# Reworking a minibinder against Dethiosulfovibrio Cmr5

The starting design was a helical minibinder of 91 residues, modelled against Cmr5, a CRISPR type III-B/RAMP module-associated protein from Dethiosulfovibrio.

Target: MTVTREQCFAQRAFKAVSDRIDGFGGSDRDKKLKEYKSFVRSFPALIQSCGLAQALAFAISKNHGDVVEDLMATLDHQGNSQDFQESVRTCQLRDYMRKSREAMDAAGWVKRYADGLIEDKE

Starting binder: SSEKAKKLLDAYIAFRPDPEGDEEVANAYAKAVGDFVKSEEDFKKLGLSDAEAKAFKKQQEDGAPTNQIAYLLHINNGDKMLKALKKLKNS

The predicted pose of the binder on its target:
């Protein structure tokens, strides 16, 4: 019996999103949750339309390094966000295509759990 | 030039049927893209709209790697690019 890549992504995304939700606090918790959910919902499509390298840079520029970290946790990527982004910028086209497909799939799992675990308010 | 357009056409024809099959074929396509697209006008020569060409050029200026540009051209504009390159070959 083997655990599939999809099962691994599902397990890691569930943990990453759950931990993210638990980590938001303070007077602006509801705002942070709403902003996280909103960005995560659009992120897979952003990878598809703008490419993985630009989607990661955009996430950082919009103060959503948290989404990049949760994606990396789902991918089980060793290293920090800067190393991940550098690998995407410098890898050859074949590796870029593989990384893009895996990242889109993993981002889809993060989105599914954000949709399921974060309630819309108002 | 016409020579760069022919090189890109030949590289894309080889790449398109099996993008993940041969690393040297993929690298040749990516290199040919990088050699061809230097300005908004070059993107327009590939059949892209004014808006698309501006968006791609801005991505380049913002530091997008050539491999991302080549990938996006393939997945979002491949049919248009192939058609446009065939026209450029004939002119």
């Amino acid at each position: 019996m083997t655990v599939t890549r999809e099962q691994c992504f599902a397990q890691r995304a569930f943990k990453a999103v759950s931990d993210r939700i638990d980590g938001f606090g303070g007077s602006d918790r509801d705002k942070k949750l709403k902003e996280y959910k909103s960005f995560v919902r659009s992120f897979p499509a952003l990878i598809q339309s703008c490419g993985l390298a630009q989607a990661l840079a955009f996430a950082i520029s919009k103060n959503h390094g948290d989404v990049v970290e949760d994606l990396m946790a789902t991918l089980d990527h060793q290293g920090n966000s800067q190393d991940f982004q550098e690998s995407v910028r410098t890898c050859q086209l074949r590796d870029y295509m593989r990384k893009s497909r895996e990242a889109m799939d993993a981002a889809g799992w993060v989105k599914r759990y954000a949709d399921g675990l974060i309630e819309d308010k108002e | 030039s016409s020579e760069k357009a022919k090189k890109l056409l030949d590289a894309y024809i080889a790449f398109r049927p099996d993008p993940e099959g041969d690393e040297e074929v993929a690298n040749a396509y990516a290199k040919a893209v990088g050699d061809f697209v230097k300005s908004e006008e070059d993107f327009k020569k590939l059949g892209l709209s004014d808006a698309e060409a501006k968006a791609f050029k801005k991505q380049q200026e913002d530091g997008a790697p050539t491999n991302q540009i080549a990938y996006l051209l393939h997945i979002n504009n491949g049919d248009k690019m192939l058609k446009a390159l065939k026209k450029l070959k004939n002119s």

The binder's Phe15, Ala26, Tyr29 and Ala30 gathered around target Leu93, while Glu20 and Glu23 met the target's arginines. Its fifth helix, carrying Asn67, Gln68, Tyr71 and Leu72, lay between the target's Cys50–Gln54 segment and the helix bearing Tyr96 and Met97.

Every structure and binding effect described here was computed, not measured. Each trial made replacements in the binder and was compared with the incumbent, the best design up to that point.

## Trial 1: D22Y and L72F

Binder Asp22, in a loop, only grazed target Arg94, and Leu72 rested against Gly51. With both replaced, the binder was predicted to bind much more loosely. It had no reliable placement, so there were no new contacts to read. Either ring may have been too bulky for its site.

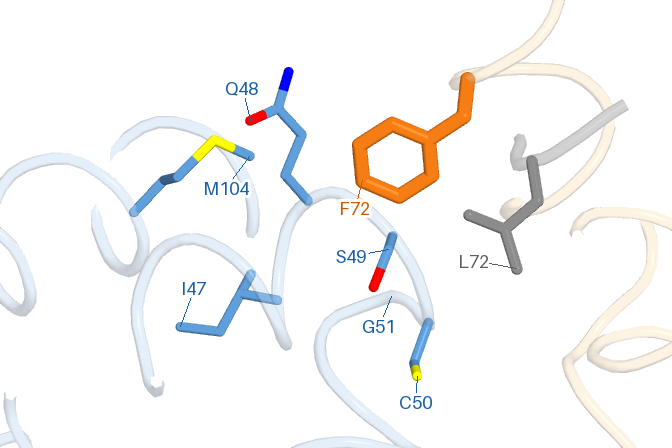
L72F near target Cys50 and Gly51, with the old side chain gray, the new one orange and target residues blue. Here and below, any dashes link polar atoms that lie close in one sampled model; the text counts only contacts that most of the models share.

## Trial 2: E20R and D22Y

Binder Glu20 formed a salt bridge with target Arg101, and Asp22 skimmed Arg94. When both replacements were made, predicted binding went down sharply and the docking became uncertain. Removing acids and adding a positive charge beside the target's arginines probably created repulsion.

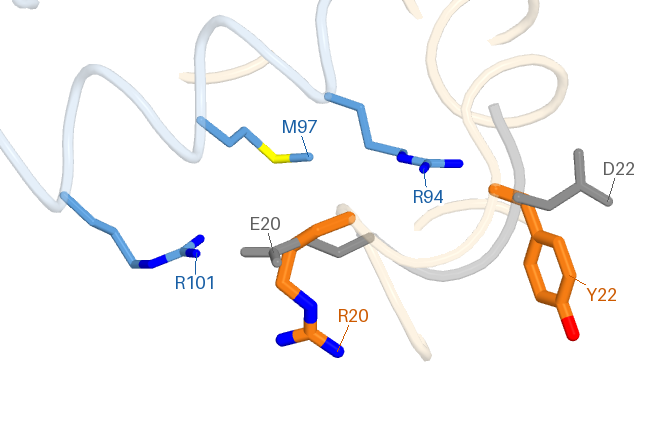
E20R and D22Y, overlaid on the earlier pose, near target Arg94 and Arg101.

## Trial 3: Y29F and Q68E

Binder Tyr29, in helix 2, touched target Leu93. Gln68 hydrogen-bonded to Tyr96 and the backbone of Cys50, Ala53 and Gln54. Modeling suggested that the binder gained a great deal of affinity, and this variant became the incumbent.

Phe29 stayed against Leu93. Glu68 bonded to the backbone of Leu52, Ala53 and Gln54, and to the Gln54 and Tyr96 side chains. That segment begins a target helix, where exposed backbone NH groups suit a carboxylate. This is an appealing explanation, though Phe29 may also have contributed.

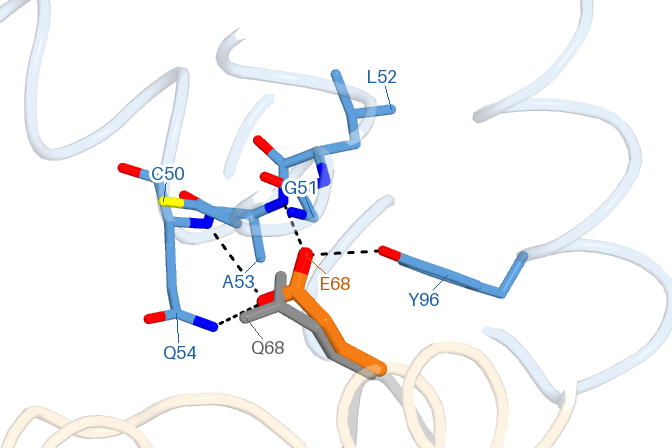
Q68E beside target Leu52, Ala53, Gln54 and Tyr96.

## Trial 4: N67Q and N76Q

Binder Asn67 bonded to the backbone of target Cys91 and touched Gln92, Leu93 and Tyr96, while Asn76 hardly reached Gln48. This pair gave tighter predicted binding, and both were carried forward.

Gln67 added a bond to the Arg89 backbone, Gln76 reached the Ser49 backbone, and binder Glu23 gained a salt bridge with Arg94. An extra methylene probably brought each amide within reach of new partners.

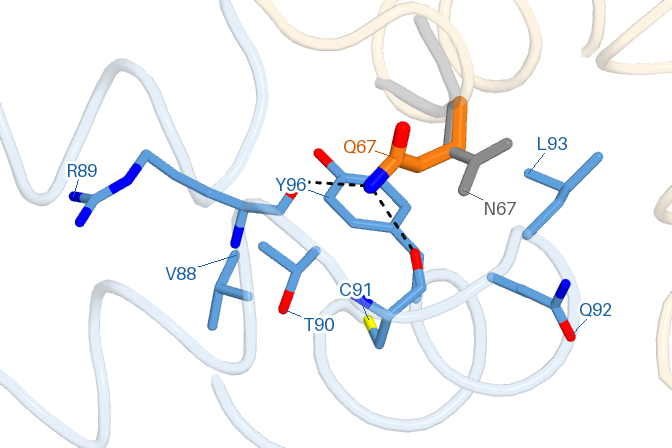
N67Q beside target Arg89, Cys91, Leu93 and Tyr96.

## Trial 5: E20N and E68R

Binder Glu20 paired with target Arg101, and Glu68 held the Leu52–Gln54 backbone. With these replacements, computed binding fell steeply, and no dependable complex emerged. Asparagine cannot form a salt bridge, and arginine presents hydrogen-bond donors where the target appears to need an acceptor.

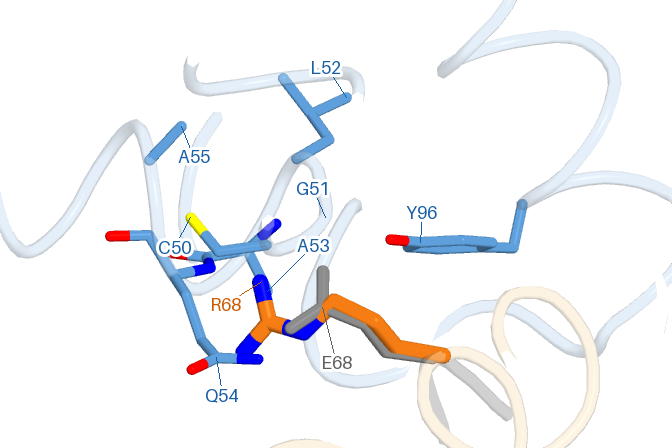
E68R, overlaid on the earlier pose, near target Leu52–Gln54 and Tyr96.

## Trial 6: A26E and E68D

Binder Ala26 sat against target Leu93 and Arg94, while Glu68 bridged the helix start and Tyr96. Modeling suggested a large loss of affinity, with the binder's position unresolved. Aspartate kept the charge but may have fallen short of the backbone, and Glu26 may have crowded Leu93.

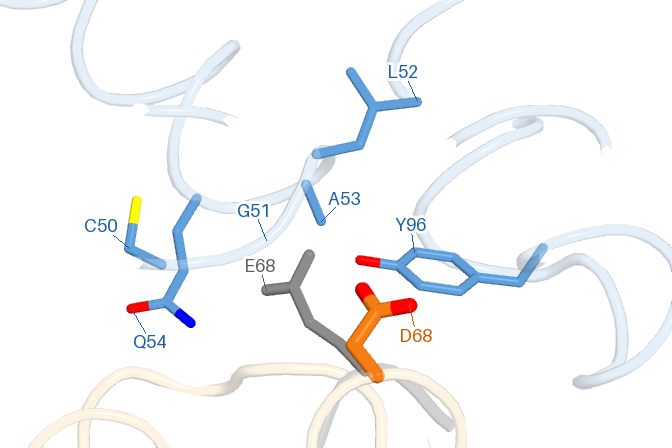
E68D, overlaid on the earlier pose, near target Leu52–Gln54 and Tyr96.

## Trial 7: Y71G and L72Y

Binder Tyr71 lay across target Tyr96 and Met97, and Leu72 touched Cys50. The variant was predicted to bind far more weakly.

Gly71 only brushed Leu93 and Met97. Tyr72 bonded to the Ile47 backbone and touched Gln48 and Gly51, but binder Ala64 lost contact with Gln54. The new contacts probably could not make up for a missing ring and a glycine within the helix.

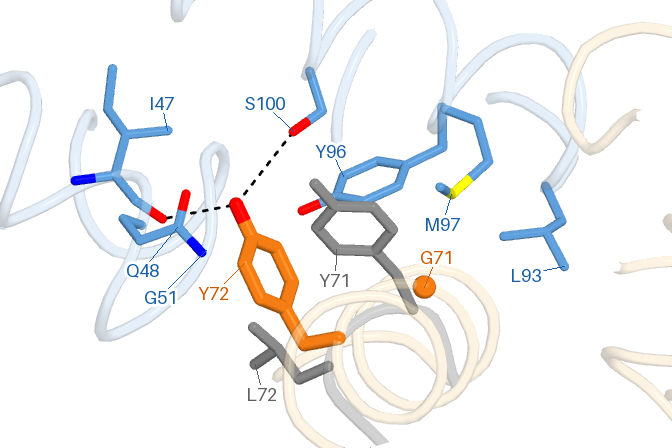
L72Y and Y71G near target Ile47, Gln48, Tyr96 and Met97.

## Trial 8: N27D and E68Q

Binder Asn27 hydrogen-bonded to target Gln92, and Glu68 to the Leu52–Gln54 backbone. Once both were replaced, predicted binding dropped substantially.

Asp27 still touched Gln92 but no longer bonded to it. Gln68 kept the Tyr96 bond, yet its only backbone partner was Cys50. A neutral amide seems a poorer match for the helix start, although Asp27 may share responsibility.

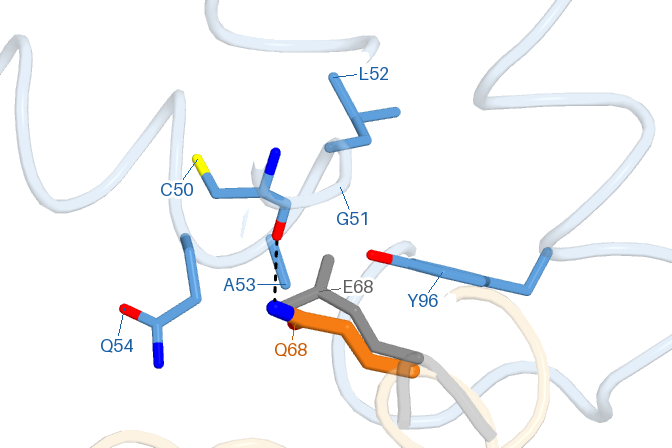
E68Q beside target Cys50, Leu52–Gln54 and Tyr96.

## Trial 9: A26W and A64H

Binder Ala26 nestled against target Leu93 and Arg94, and Ala64, in a loop, touched Gln54. Modeling suggested that much of the affinity was lost, and it offered no trustworthy arrangement. Where a methyl group already reaches the target, there is probably little room for a ring.

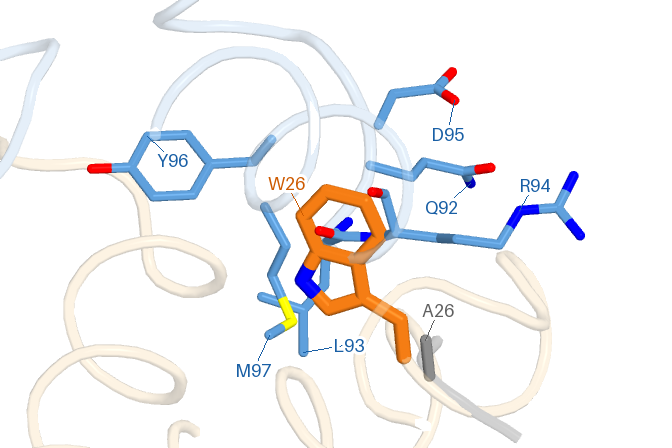
A26W, overlaid on the earlier pose, near target Leu93 and Arg94.

## Trial 10: D22E and E23K

Binder Asp22 lay at the fringe of target Arg94, with which Glu23 made a salt bridge. Predicted binding was much looser, and the binder could not be placed with confidence. D22E is chemically mild, so a lysine facing Arg94 is the likelier cause, though neither was tested alone.

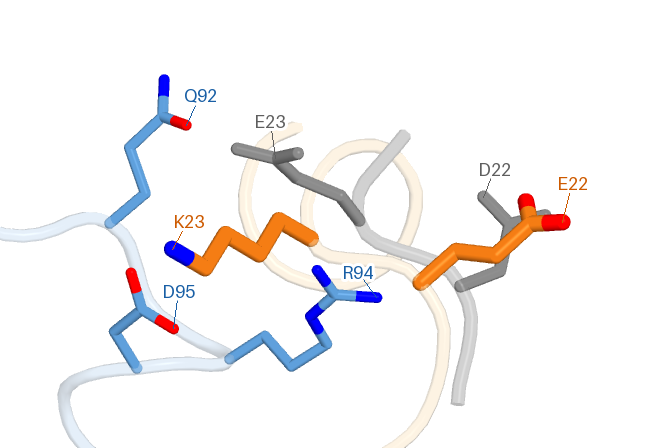
E23K and D22E, overlaid on the earlier pose, near target Arg94.

## Trial 11: N27L and Q67W

Binder Asn27 bonded to target Gln92, and Gln67 to the backbone of Arg89 and Cys91. These replacements sent computed binding far down and left the pose in doubt. Leucine's side chain cannot hydrogen-bond, and tryptophan's rigid ring probably could not follow the target backbone as glutamine did.

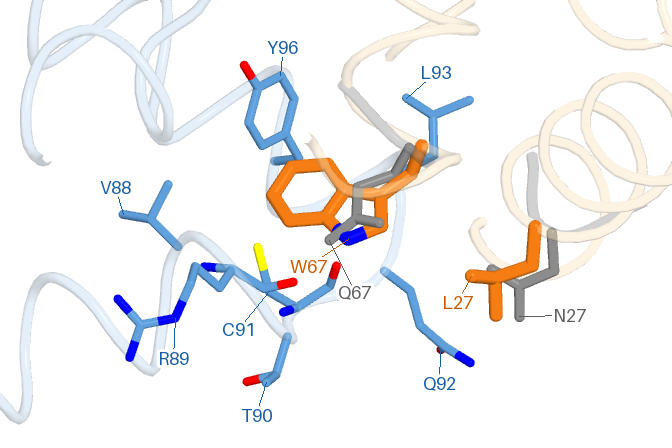
Q67W and N27L, overlaid on the earlier pose, near target Arg89, Cys91 and Gln92.

## Trial 12: A30K and L72T

Binder Ala30 touched target Leu93, and Leu72 touched Cys50. Modeling suggested that the binder lost affinity.

Lys30 kept the Leu93 contact and bonded to Gln92, but Thr72 made no consistent contact, and the Glu23 salt bridge to target Arg94 disappeared. Threonine was probably too short, and the lysine may have disturbed its neighbors.

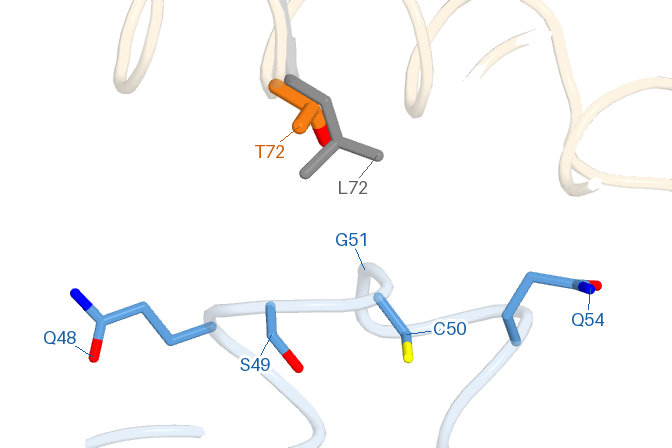
L72T near target Cys50 and Gly51.

## Trial 13: E68T and Y71W

Binder Glu68 bonded to the target's helix start and Tyr96, while Tyr71 covered Tyr96 and Met97. The pair was predicted to weaken binding greatly, with no credible docking. Threonine lacks glutamate's reach and charge, which could explain the result whether or not tryptophan fitted.

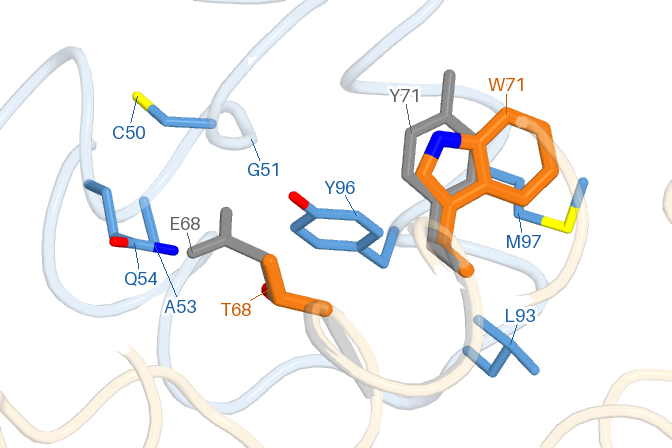
E68T and Y71W, overlaid on the earlier pose, near target Gln54, Tyr96 and Met97.

## Trial 14: Q59G and I75K

Binder Gln59, in helix 4, leaned on target Gln54, while Ile75 had no lasting contact. With both replaced, predicted binding went up, making this the new incumbent.

Gly59 scarcely met Gln54, Lys75 found no steady partner, and the Glu23 salt bridge to target Arg94 was lost. The contacts did not explain the gain.

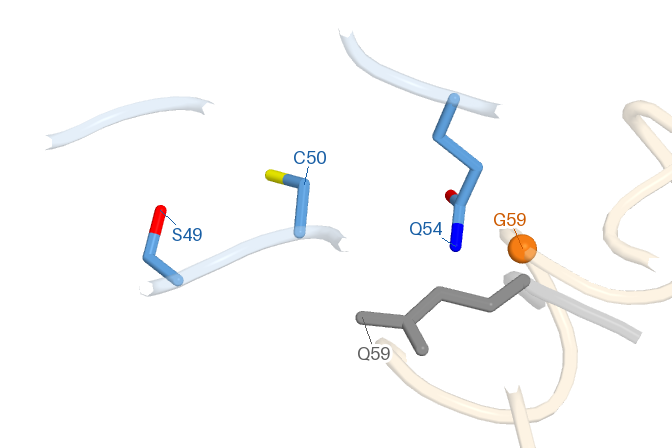
Q59G near target Cys50 and Gln54.

## Trial 15: E20D and E23F

Binder Glu20 paired with target Arg101, and Glu23 rested against Arg94. Modeling suggested a large drop in affinity and gave no reliable complex. The shorter aspartate may have missed Arg101, while phenylalanine removed negative charge from beside Arg94.

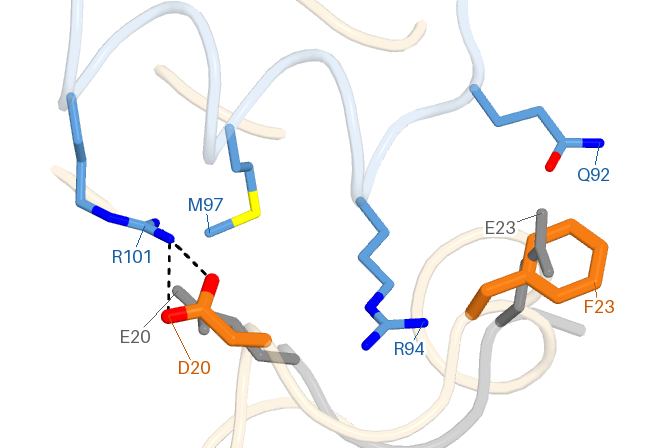
E23F and E20D near target Arg94 and Arg101.

## Trial 16: P19Y and A26W

Binder Pro19 touched target Met97, and Ala26 touched Leu93 and Arg94. This variant was predicted to bind much less tightly, and its placement was unclear. Tryptophan at 26 may again have been too large, and losing proline could have loosened the loop carrying Glu20.

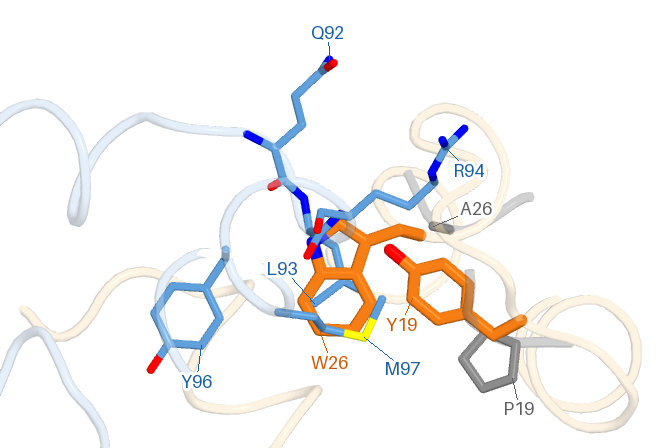
A26W and P19Y, overlaid on the earlier pose, near target Leu93, Arg94 and Met97.

## Trial 17: G21F and A26L

Binder Gly21 bonded through its backbone to target Arg94, close to where Ala26 met Leu93. With both enlarged, computed binding fell heavily and no convincing pose remained. The loop may depend on glycine's flexibility, and even leucine may overfill position 26.

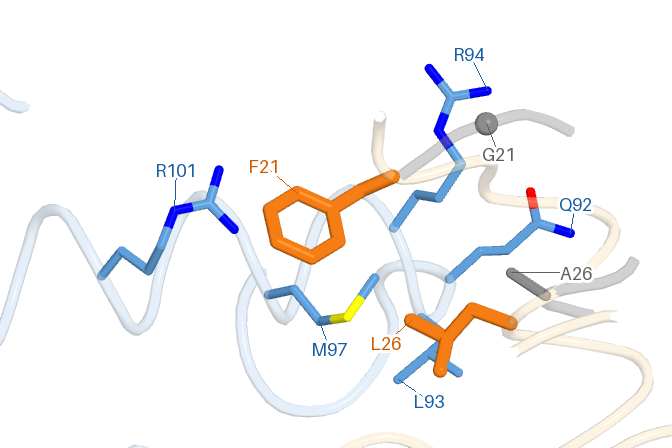
G21F and A26L, overlaid on the earlier pose, near target Leu93 and Arg94.

## Trial 18: N27D and E68N

Binder Asn27 bonded to target Gln92, and Glu68 to Tyr96 and the Leu52–Gln54 segment. Modeling suggested that affinity fell by a wide margin.

Asp27 merely grazed Leu93, Asn68 held only Tyr96, and binder Gln67 lost its bonds to the Val88 and Arg89 backbone. The short, neutral asparagine apparently could not span the gap to the helix start.

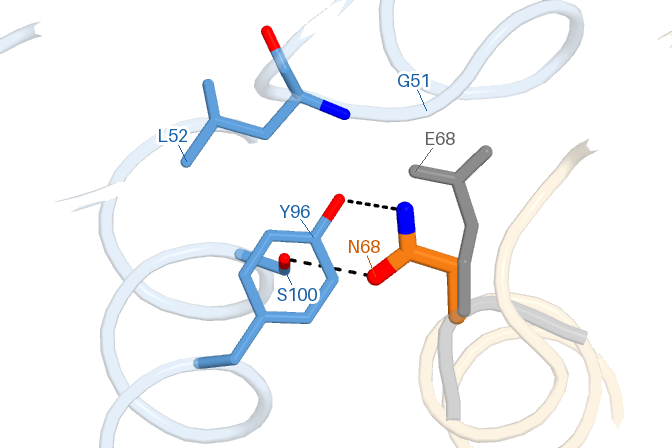
E68N near target Leu52 and Tyr96, with the old binder overlaid on the new pose.

## Trial 19: E68Q and Q76E

Binder Glu68 engaged the target's helix start, and Gln76 bonded to the backbone of Gln48 and Ser49. Binding was predicted to be far looser.

Gln68 bonded to Tyr96 and the backbone of Cys50, Leu52 and Ala53, but let go of Gln54. Glu76 traded its backbone bonds for one to the Gln48 side chain. Position 68 probably benefits from charge, whereas 76 may need an amide to donate to backbone carbonyls.

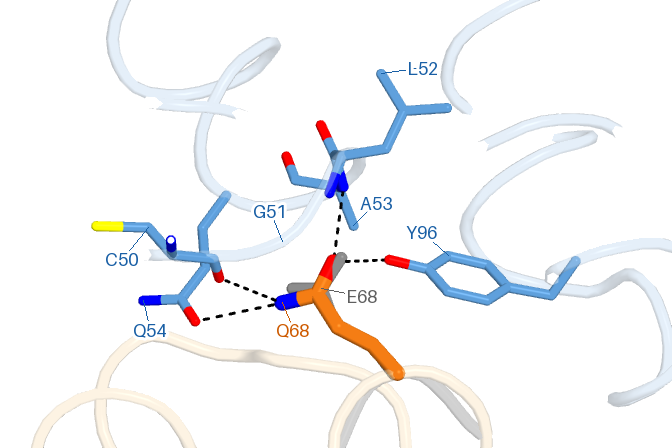
E68Q beside target Cys50, Leu52–Gln54 and Tyr96.

## What the predictions favor against Cmr5

The best design overall came from trial 14 and carried Y29F, Q59G, N67Q, Q68E, I75K and N76Q. Its interface was modelled with confidence, and its predicted binding was far better than the start's.

Final binder: SSEKAKKLLDAYIAFRPDPEGDEEVANAFAKAVGDFVKSEEDFKKLGLSDAEAKAFKKGQEDGAPTQEIAYLLHKQNGDKMLKALKKLKNS

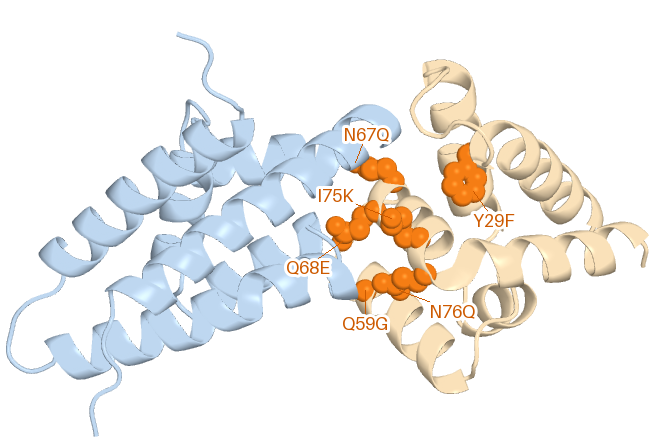
The final complex, with the target pale blue, the binder pale orange and side chains that differ from the start as orange spheres.

Because replacements came in pairs, preferences at single positions remain inferences. The most consistent was for glutamate at binder position 68, reaching the target's Leu52–Gln54 backbone and Tyr96. Every variant that gave it up for something shorter, neutral or positive had much weaker predicted binding. Around it, the predictions favor glutamines at 67 and 76, long enough to bond to the target backbone, and asparagine at 27 for Gln92.

The target's nonpolar patch of Leu93, Tyr96 and Met97 appears to want close-fitting cover from the binder's Phe15, Pro19, Phe29 and Tyr71, with small alanines at 26 and 30. Leucine at 72 suits Cys50 and Gly51. Target Arg94 and Arg101 favor an acidic edge, with glutamates at binder positions 20 and 23 and Gly21 in the loop.

The predictions argue against positive charge facing those arginines, extra bulk at 26 or in the nearby loop, and shortening side chains that only just reach the target backbone.